# Minibinder design against a DUF6591 domain-containing protein

The target is a DUF6591 domain-containing protein from Dysgonomonas capnocytophagoides.

Target sequence: MSCSDSKTIKVENAQIIDGNNNITGFIKVIENSYNIKSITIGTSEGSEIGVETTIEFKVLKDCSMYAFEEQSTYLLPKDKNGNVIRDDQNDSVKMTPQYLDDYNLINSSIGNRPKVTFIYMSPNNETQKNILENISSFEILVKTKKKEIPKELSPDSNKTSSSEWDKVLDSYEKYIDQYAKLYKKAQAGDMSAMTEYASMLEKANDLSSKLNGAKSDMSAAQIARFTKLQAKLISAVQ

Starting binder: SRYRDRDIFYDPDVRGAVGFALMKWLKALGRPASMEEVVEFIKAKLRSLGIDPEKYAKFLTPENIKRHFGPDIEHYLER

Structure prediction before any mutation:
Amino acid sequence: MSCSDSKTIKVENAQIIDGNNNITGFIKVIENSYNIKSITIGTSEGSEIGVETTIEFKVLKDCSMYAFEEQSTYLLPKDKNGNVIRDDQNDSVKMTPQYLDDYNLINSSIGNRPKVTFIYMSPNNETQKNILENISSFEILVKTKKKEIPKELSPDSNKTSSSEWDKVLDSYEKYIDQYAKLYKKAQAGDMSAMTEYASMLEKANDLSSKLNGAKSDMSAAQIARFTKLQAKLISAVQ
Amino acid sequence: SRYRDRDIFYDPDVRGAVGFALMKWLKALGRPASMEEVVEFIKAKLRSLGIDPEKYAKFLTPENIKRHFGPDIEHYLER
Repeated sequence: MSCSDSKTIKVENAQIIDGNNNITGFIKVIENSYNIKSITIGTSEGSEIGVETTIEFKVLKDCSMYAFEEQSTYLLPKDKNGNVIRDDQNDSVKMTPQYLDDYNLINSSIGNRPKVTFIYMSPNNETQKNILENISSFEILVKTKKKEIPKELSPDSNKTSSSEWDKVLDSYEKYIDQYAKLYKKAQAGDMSAMTEYASMLEKANDLSSKLNGAKSDMSAAQIARFTKLQAKLISAVQ
Repeated sequence: SRYRDRDIFYDPDVRGAVGFALMKWLKALGRPASMEEVVEFIKAKLRSLGIDPEKYAKFLTPENIKRHFGPDIEHYLER
């Protein structure tokens, strides 16, 4: 029986690289032995070979409080000399996650141990063979793009005024109204509105998460208004 | 991108941006999506990235999208 289709590596201190420093210290890779395996993706016209591995993380800080416009997590396989393995174009190999797993990684609560499955596929199977043959360790690369929030809507560290939270709540209501309008367009079959609809719902949900984290700084009236706006958002999609 | 004549979802940056957006949309949608809706969402996302989906039409089929994203989306699809 051929077992050349898999390899187990012991990983004790995988580095997480976030060039924008947006999630540094928020997660770590759990020290473990990880299996890297060849997978076959069959088609009616032939097979493609992928390389797959499932990595367990520990959430050290709650990342769900941050709004990211874009986020991507990659696994960069490394050889025994610590060099990132290269593809046939001499670019660093970046293995991509199953996207439900990636979404859950950044939205997990402190102490959770989410698993993320990473895969590499390309039309050229030589890179997959090279990864499987030479992988000895890896590092994790996280690319993020924070949402730009207008400065008048950003809470700052000196939030002492009740009127500041009223402005944030006004903005939240504005996003909910825009979401409801876009939802009606998408429901009527306007496919060009689909991305805007998803983006607007995400902005409303991220602002809702921010407001939930700030309840101790809000008045009872502001909390009641927030609760009513949350109900308004939920009913806008029914 | 360097994948212009091939399946665009082999570009890890394109796949990452599309996959993340797709998951955010499907989880927020609150109902099952049809594959037609998924295809149109992906086309719209590609346009937002400056990528003309008509140039890649042969790779924007339900079958190919399920090949790349199926494990992530199958529970969010209409039966």

All structures and outcomes here are computed predictions, and none has been measured experimentally.

## The binder's Tyr10 loop and helix 2

Trial 1 is Y10R/W25I. By the model's reckoning, this variant binds more weakly than the starting design. Binder Tyr10 hydrogen-bonds to target Glu48 and lies against Met121, Ser122 and Pro123. Arginine forms a salt bridge with Glu48 but covers only Pro123 of that patch. In helix 2, Ile25 gives up tryptophan's contact with target Met194. Either loss of packing could be responsible.

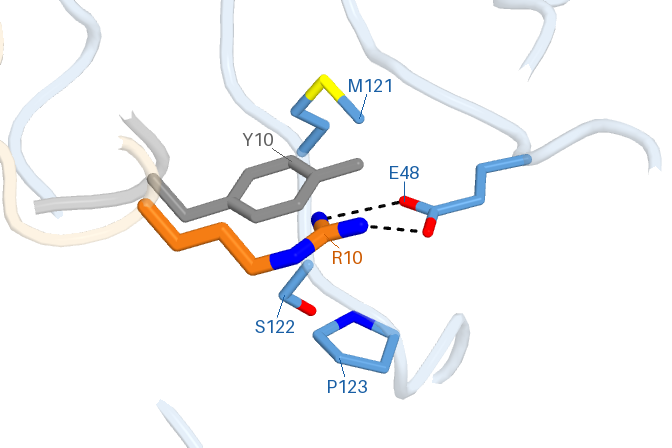
Y10R beside target Glu48, Met121, Ser122 and Pro123, with the old side chain gray, the new one orange and target residues blue. Throughout, dashed lines are the polar contacts of just the one model drawn; the text follows the consensus of the predictions, so the two can differ.

Trial 2, F20L/F41M, has a much worse predicted binding verdict. Binder Phe20 rests on target Glu70, Gln71 and Ile106, and Phe41, in helix 3, on Met194 and Ala198. Both replacements are hydrophobic but lack a flat ring. The variant cannot be placed reliably, so its contacts offer no explanation.

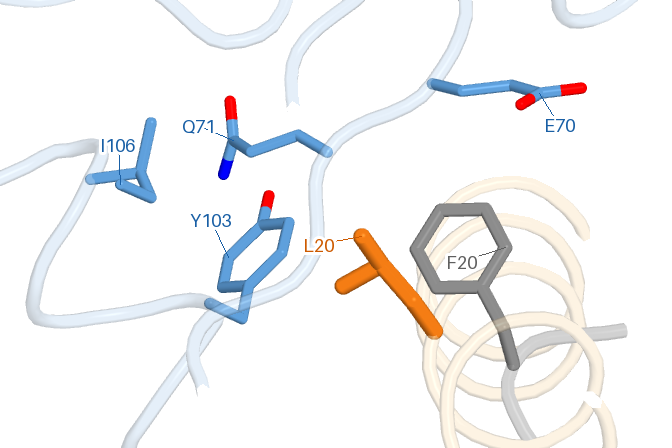
F20L with target Glu70, Gln71, Tyr103 and Ile106.

Trial 3 introduces Y10A/D72W, and modelled binding is severely impaired. Again no dependable pose emerges. Alanine removes the binder's Tyr10 ring, while tryptophan puts bulk where Asp72, in helix 5, hydrogen-bonds to the backbone of target Tyr99 and Leu100. Either could unseat the binder.

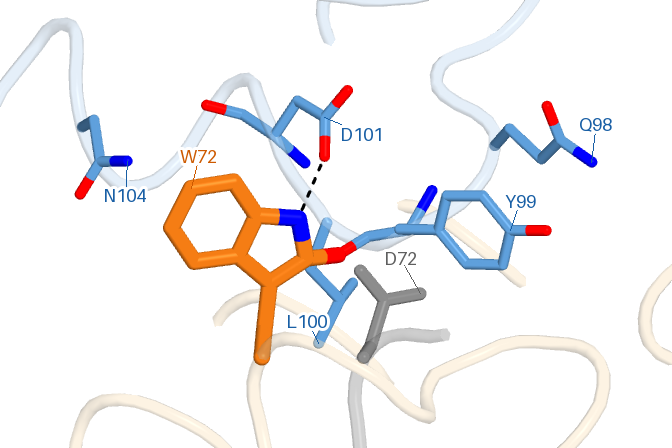
D72W with target Gln98, Tyr99, Leu100, Asp101 and Asn104.

With K27H/A28L in trial 4, the binder is predicted to hold the target more firmly. These helix 2 positions keep their target partners, Tyr103 for His27 and Leu201 for Leu28. A ring may suit the tyrosine, and leucine offers more nonpolar surface than alanine, but their contributions are not separated. This variant becomes the working design.

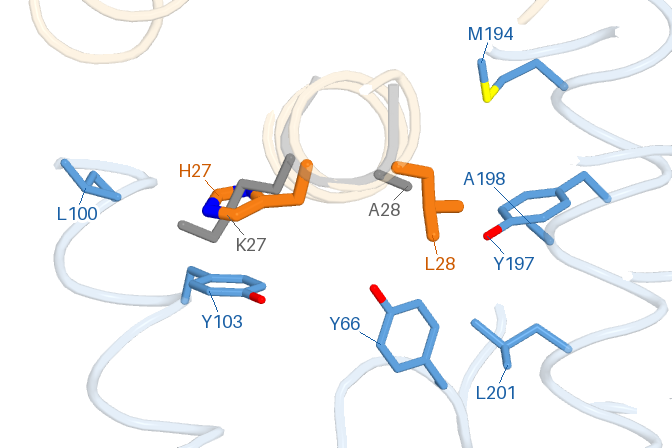
K27H and A28L near target Tyr103, Tyr197, Ala198 and Leu201, with the old binder laid onto the new pose.

## Polar contacts along helix 2 and its neighbours

Trial 5, R2G/D13N/L29A/F69I, is expected to weaken binding. Gly2 loses the binder's salt bridge to target Asp91. Neutral Asn13 trades aspartate's salt bridges with target Lys94 and Lys143 for a hydrogen bond to Lys94. Ile69 only grazes target Tyr99, which phenylalanine lay against, and Ala29 adds little. Binder Asp72 also loses its hydrogen bond to the target's Leu100 backbone. Lost charge pairing and thinner packing are both plausible causes.

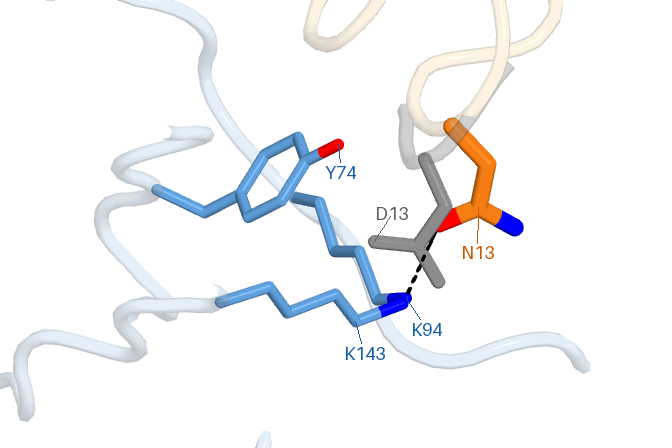
D13N with target Tyr74, Lys94 and Lys143.

Trial 6 combines G16S/W25L/E40Q/A44L, which the model rates a stronger binder than the working design. Where glycine offered only backbone, Ser16 hydrogen-bonds to target Ser72 and nestles against Tyr74. In helix 3, Leu44 reaches target Met191, a nonpolar partner that alanine missed. Leu25 and Gln40 preserve contact with target Met194 and Met191, respectively. Binder Arg31 also gains hydrogen bonds to target Ala186 and Gln187, while Asp13 loses its pairing with Lys143. The added contacts may explain the gain, and all four mutations are carried forward.

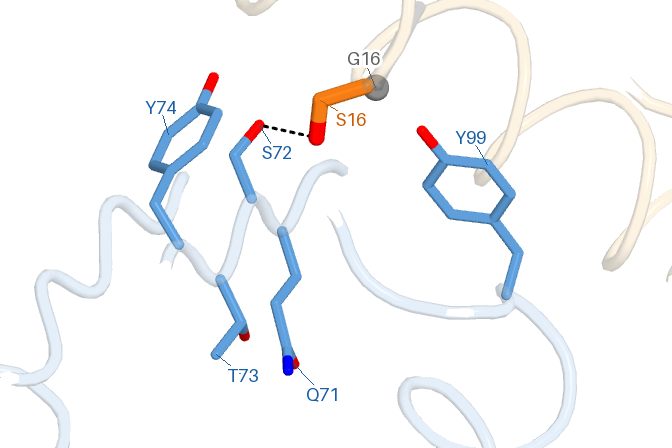
G16S with target Gln71, Ser72, Thr73, Tyr74 and Tyr99.

For trial 7, R15Q/F20Y, the computed verdict on binding is far worse. Gln15 retains arginine's contacts with target Thr96 and Tyr99, though not its charge. Tyr20 merely brushes its surroundings, whereas phenylalanine sat against target Gln71 and Tyr103. Binder Lys24 also loses its hydrogen bond to the target's Glu69 backbone. The contacts suggest that the added hydroxyl fits poorly, without clearing R15Q.

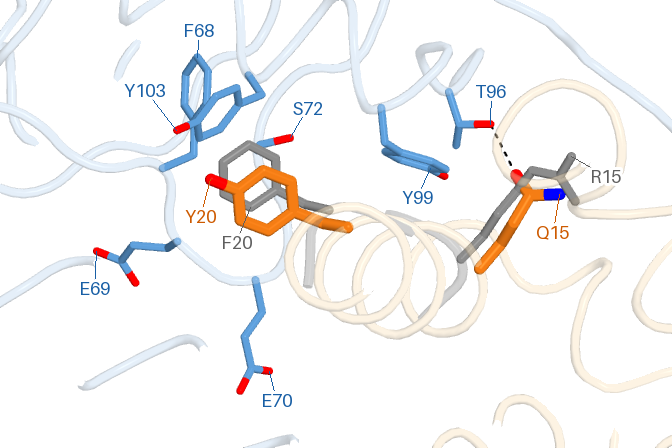
R15Q and F20Y with target Glu69, Glu70, Thr96, Tyr99 and Tyr103.

Trial 8 tests Y10R/D72N, and predicted binding is badly impaired. Arg10 again pairs with target Glu48 but leaves the Met121 to Pro123 patch uncovered. Asn72 keeps the hydrogen bond to the target's Tyr99 backbone, loses the one to Leu100 and gains one to Asp101. Backbone NH groups are good partners for a carboxylate, which an amide may replace only in part.

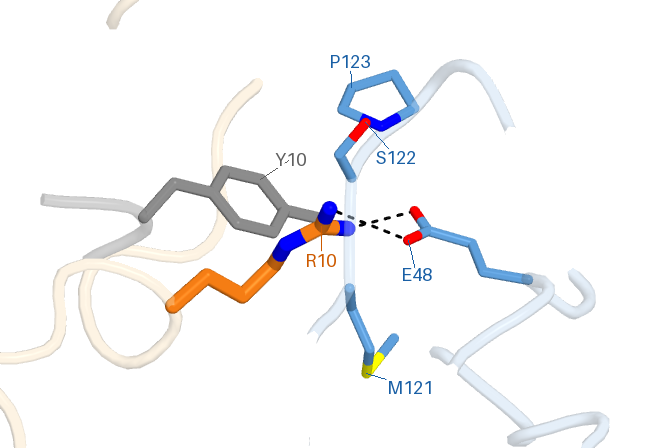
Y10R with target Glu48, Met121, Ser122 and Pro123.

## Helix 3 and the Arg31 loop

With Q40E/Y76F in trial 9, the modelled binder grips the target more firmly. Position 40 returns to glutamate and still touches target Met191. In helix 5, Phe76 makes no lasting contact, where tyrosine skimmed target Leu100. Binder Ser16 switches its hydrogen bonding from target Ser72 to Tyr99, and Arg15 settles against that tyrosine. Contacts at the mutated sites do not explain the improvement. Both mutations join the working design.

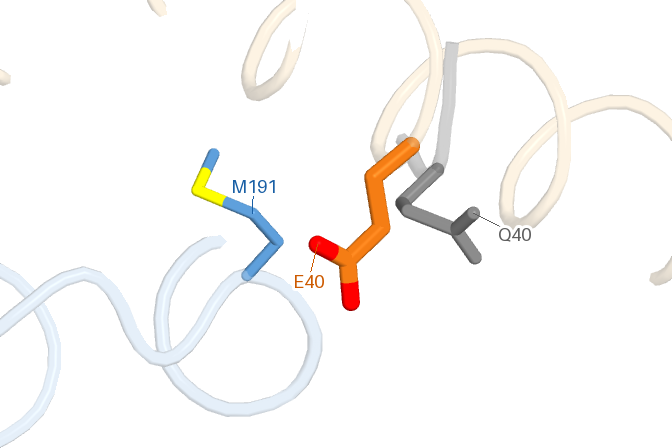
Q40E beside target Met191.

Trial 10, R4K/F41A, is expected to leave binding about unchanged. Lys4, in helix 1, loses arginine's salt bridge with target Glu45. Binder Phe41 by now only skims target Met191 and Thr195, so alanine gives up little. Neither original side chain appears essential in this background. The working design stays as it is.

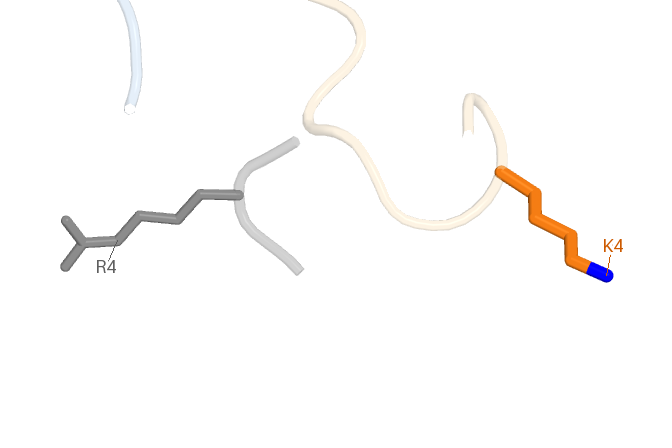
R4K, with the old binder laid onto the new pose and no target residue near enough to draw.

Trial 11 is D5P/R31Y, a weaker binder than the working design according to the model. Pro5 drops a marginal contact with target Pro123. Binder Arg31 hydrogen-bonds to the backbone of target Ala186 and Gln187, at a helix end where exposed carbonyls suit a positive donor. Tyrosine leans on Tyr183 and Gln187 without those bonds, and the pose shifts, possibly because this anchor is gone.

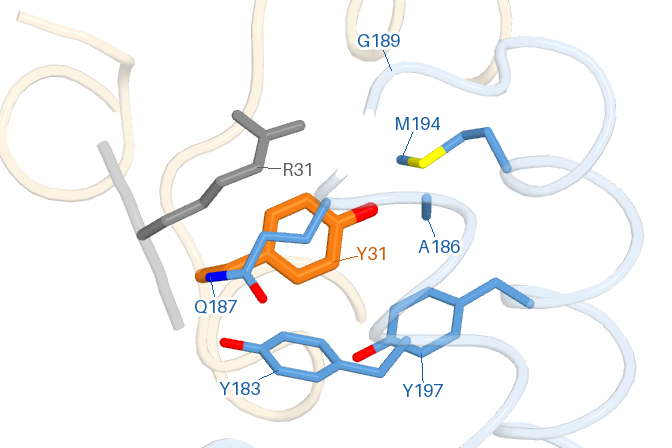
R31Y with target Tyr183, Ala186, Gln187 and Tyr197.

For trial 12, R4M/R31L/E40L/D72E, the predicted verdict is a large drop in binding. Met4, Leu31 and Leu40 lose hold of target Glu45, Ala186/Gln187 and Met191, respectively, and the binder shifts. Glu72 keeps aspartate's charge but misses the hydrogen bonds to the target's Tyr99 and Leu100 backbone. Length therefore seems to matter there, although the other mutations cloud the comparison.

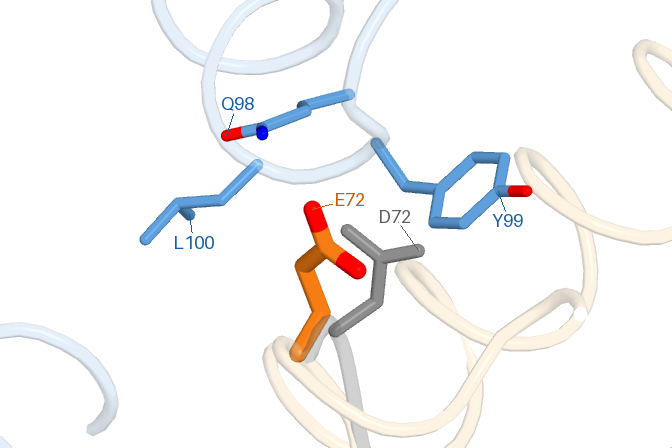
D72E with target Gln98, Tyr99 and Leu100, with the old binder laid onto the new pose.

## Helices 2 and 5

Trial 13 makes D5L/S16W/K24Y/H68V, and computed binding is heavily impaired. No trustworthy pose results. Binder Ser16 sits against target Tyr74 and Tyr99, probably leaving too little room for tryptophan. Tyr24 cannot reproduce lysine's salt bridge with target Glu202. Val68 replaces a histidine that rests on target Met121, while position 5 had little contact to lose.

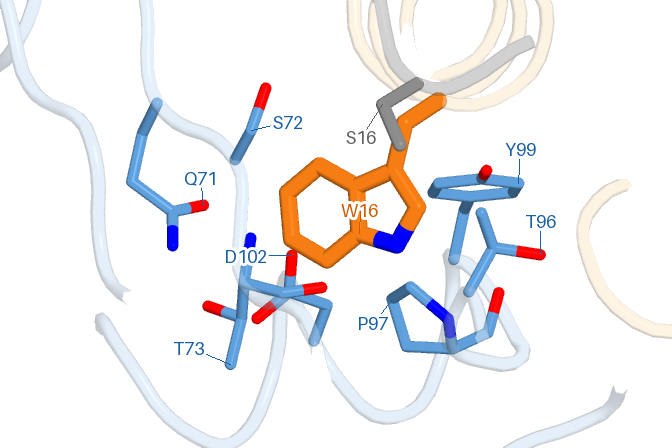
S16W near target Ser72, Thr96, Pro97 and Tyr99, with the variant laid onto the earlier design's pose.

With R4H/K24W/L28W/D72H in trial 14, the binder is predicted to hold on far less firmly. Trp24 finds target Met65, Tyr103 and Leu201 but forfeits lysine's bonds to Glu202 and the Phe68 and Glu69 backbone. Trp28 lies on target Tyr197 instead of Ala198 and Leu201. His72 loses the hydrogen bond to target Leu100, and His4 the pairing with Glu45. The new aromatic contacts apparently fail to compensate.

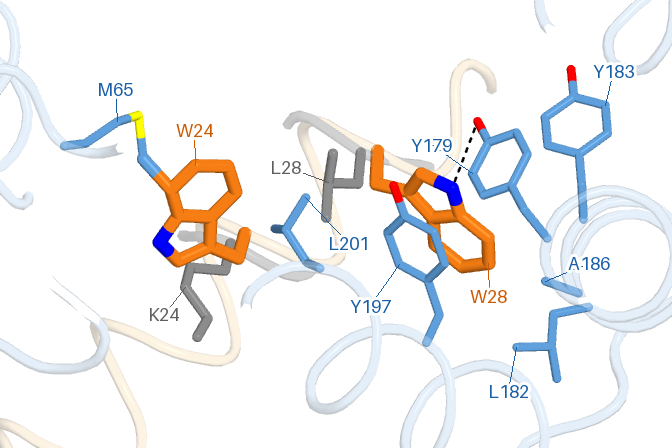
K24W and L28W with target Met65, Tyr183, Tyr197 and Leu201.

Trial 15, H27M/R67N, is expected to weaken binding greatly. Met27 keeps contact with target Tyr103 and adds Leu100. In helix 5, Asn67 still touches target Thr43 but loses arginine's salt bridge with Glu48. Binder Ser16 and Met23 also lose some contact with target Tyr99 and Tyr103, respectively. The missing salt bridge is a likely contributor, though it is not isolated.

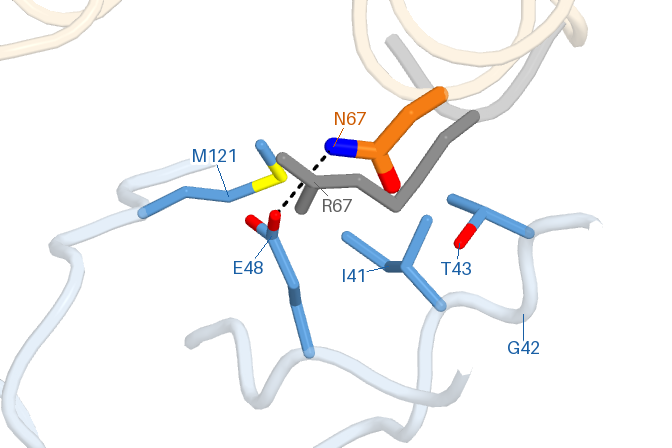
R67N with target Ile41, Gly42, Thr43, Glu48 and Met121.

## What the target wants

The best design comes from trial 9. It carries G16S/W25L/K27H/A28L/A44L/Y76F and is predicted to bind far better than the start, in a confidently modelled pose.

Final binder: SRYRDRDIFYDPDVRSAVGFALMKLLHLLGRPASMEEVVEFIKLKLRSLGIDPEKYAKFLTPENIKRHFGPDIEHFLER

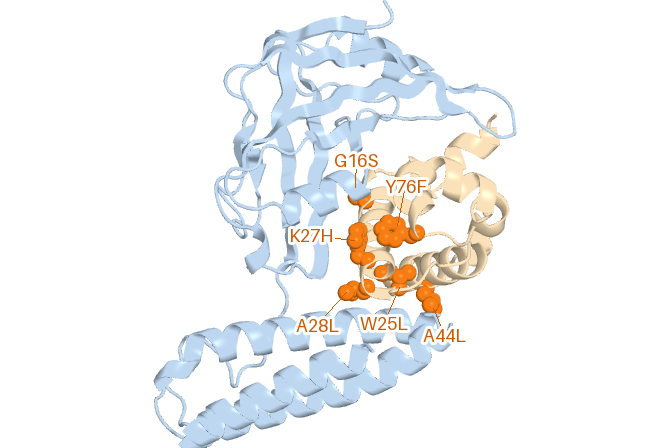
The final complex, with the target pale blue, the binder pale orange and side chains that differ from the start as orange spheres.

Because mutations were tested in groups, preferences at single positions are inferences. Along binder helix 2, the predictions favor a small polar residue at 16 beside target Tyr99, phenylalanine at 20 against Gln71, and histidine at 27 against Tyr103. They favor leucines at binder positions 25, 28 and 44 for the target's nonpolar Met194, Leu201 and Met191.

Around this core, they favor keeping binder Tyr10 over target Met121 to Pro123 and Phe69 against Tyr99. Binder Asp13, Lys24 and Arg67 supply opposite charges for target Lys94, Glu202 and Glu48. Binder Arg31 and Asp72 bond to the target backbone at Ala186/Gln187 and Tyr99/Leu100.

Binder positions 4 and 41 look more forgiving. The predictions argue against large aromatics at 16, 24 and 28, against trading charged anchors for nonpolar side chains, and against assuming that close substitutes such as F20Y, D72N or D72E are safe.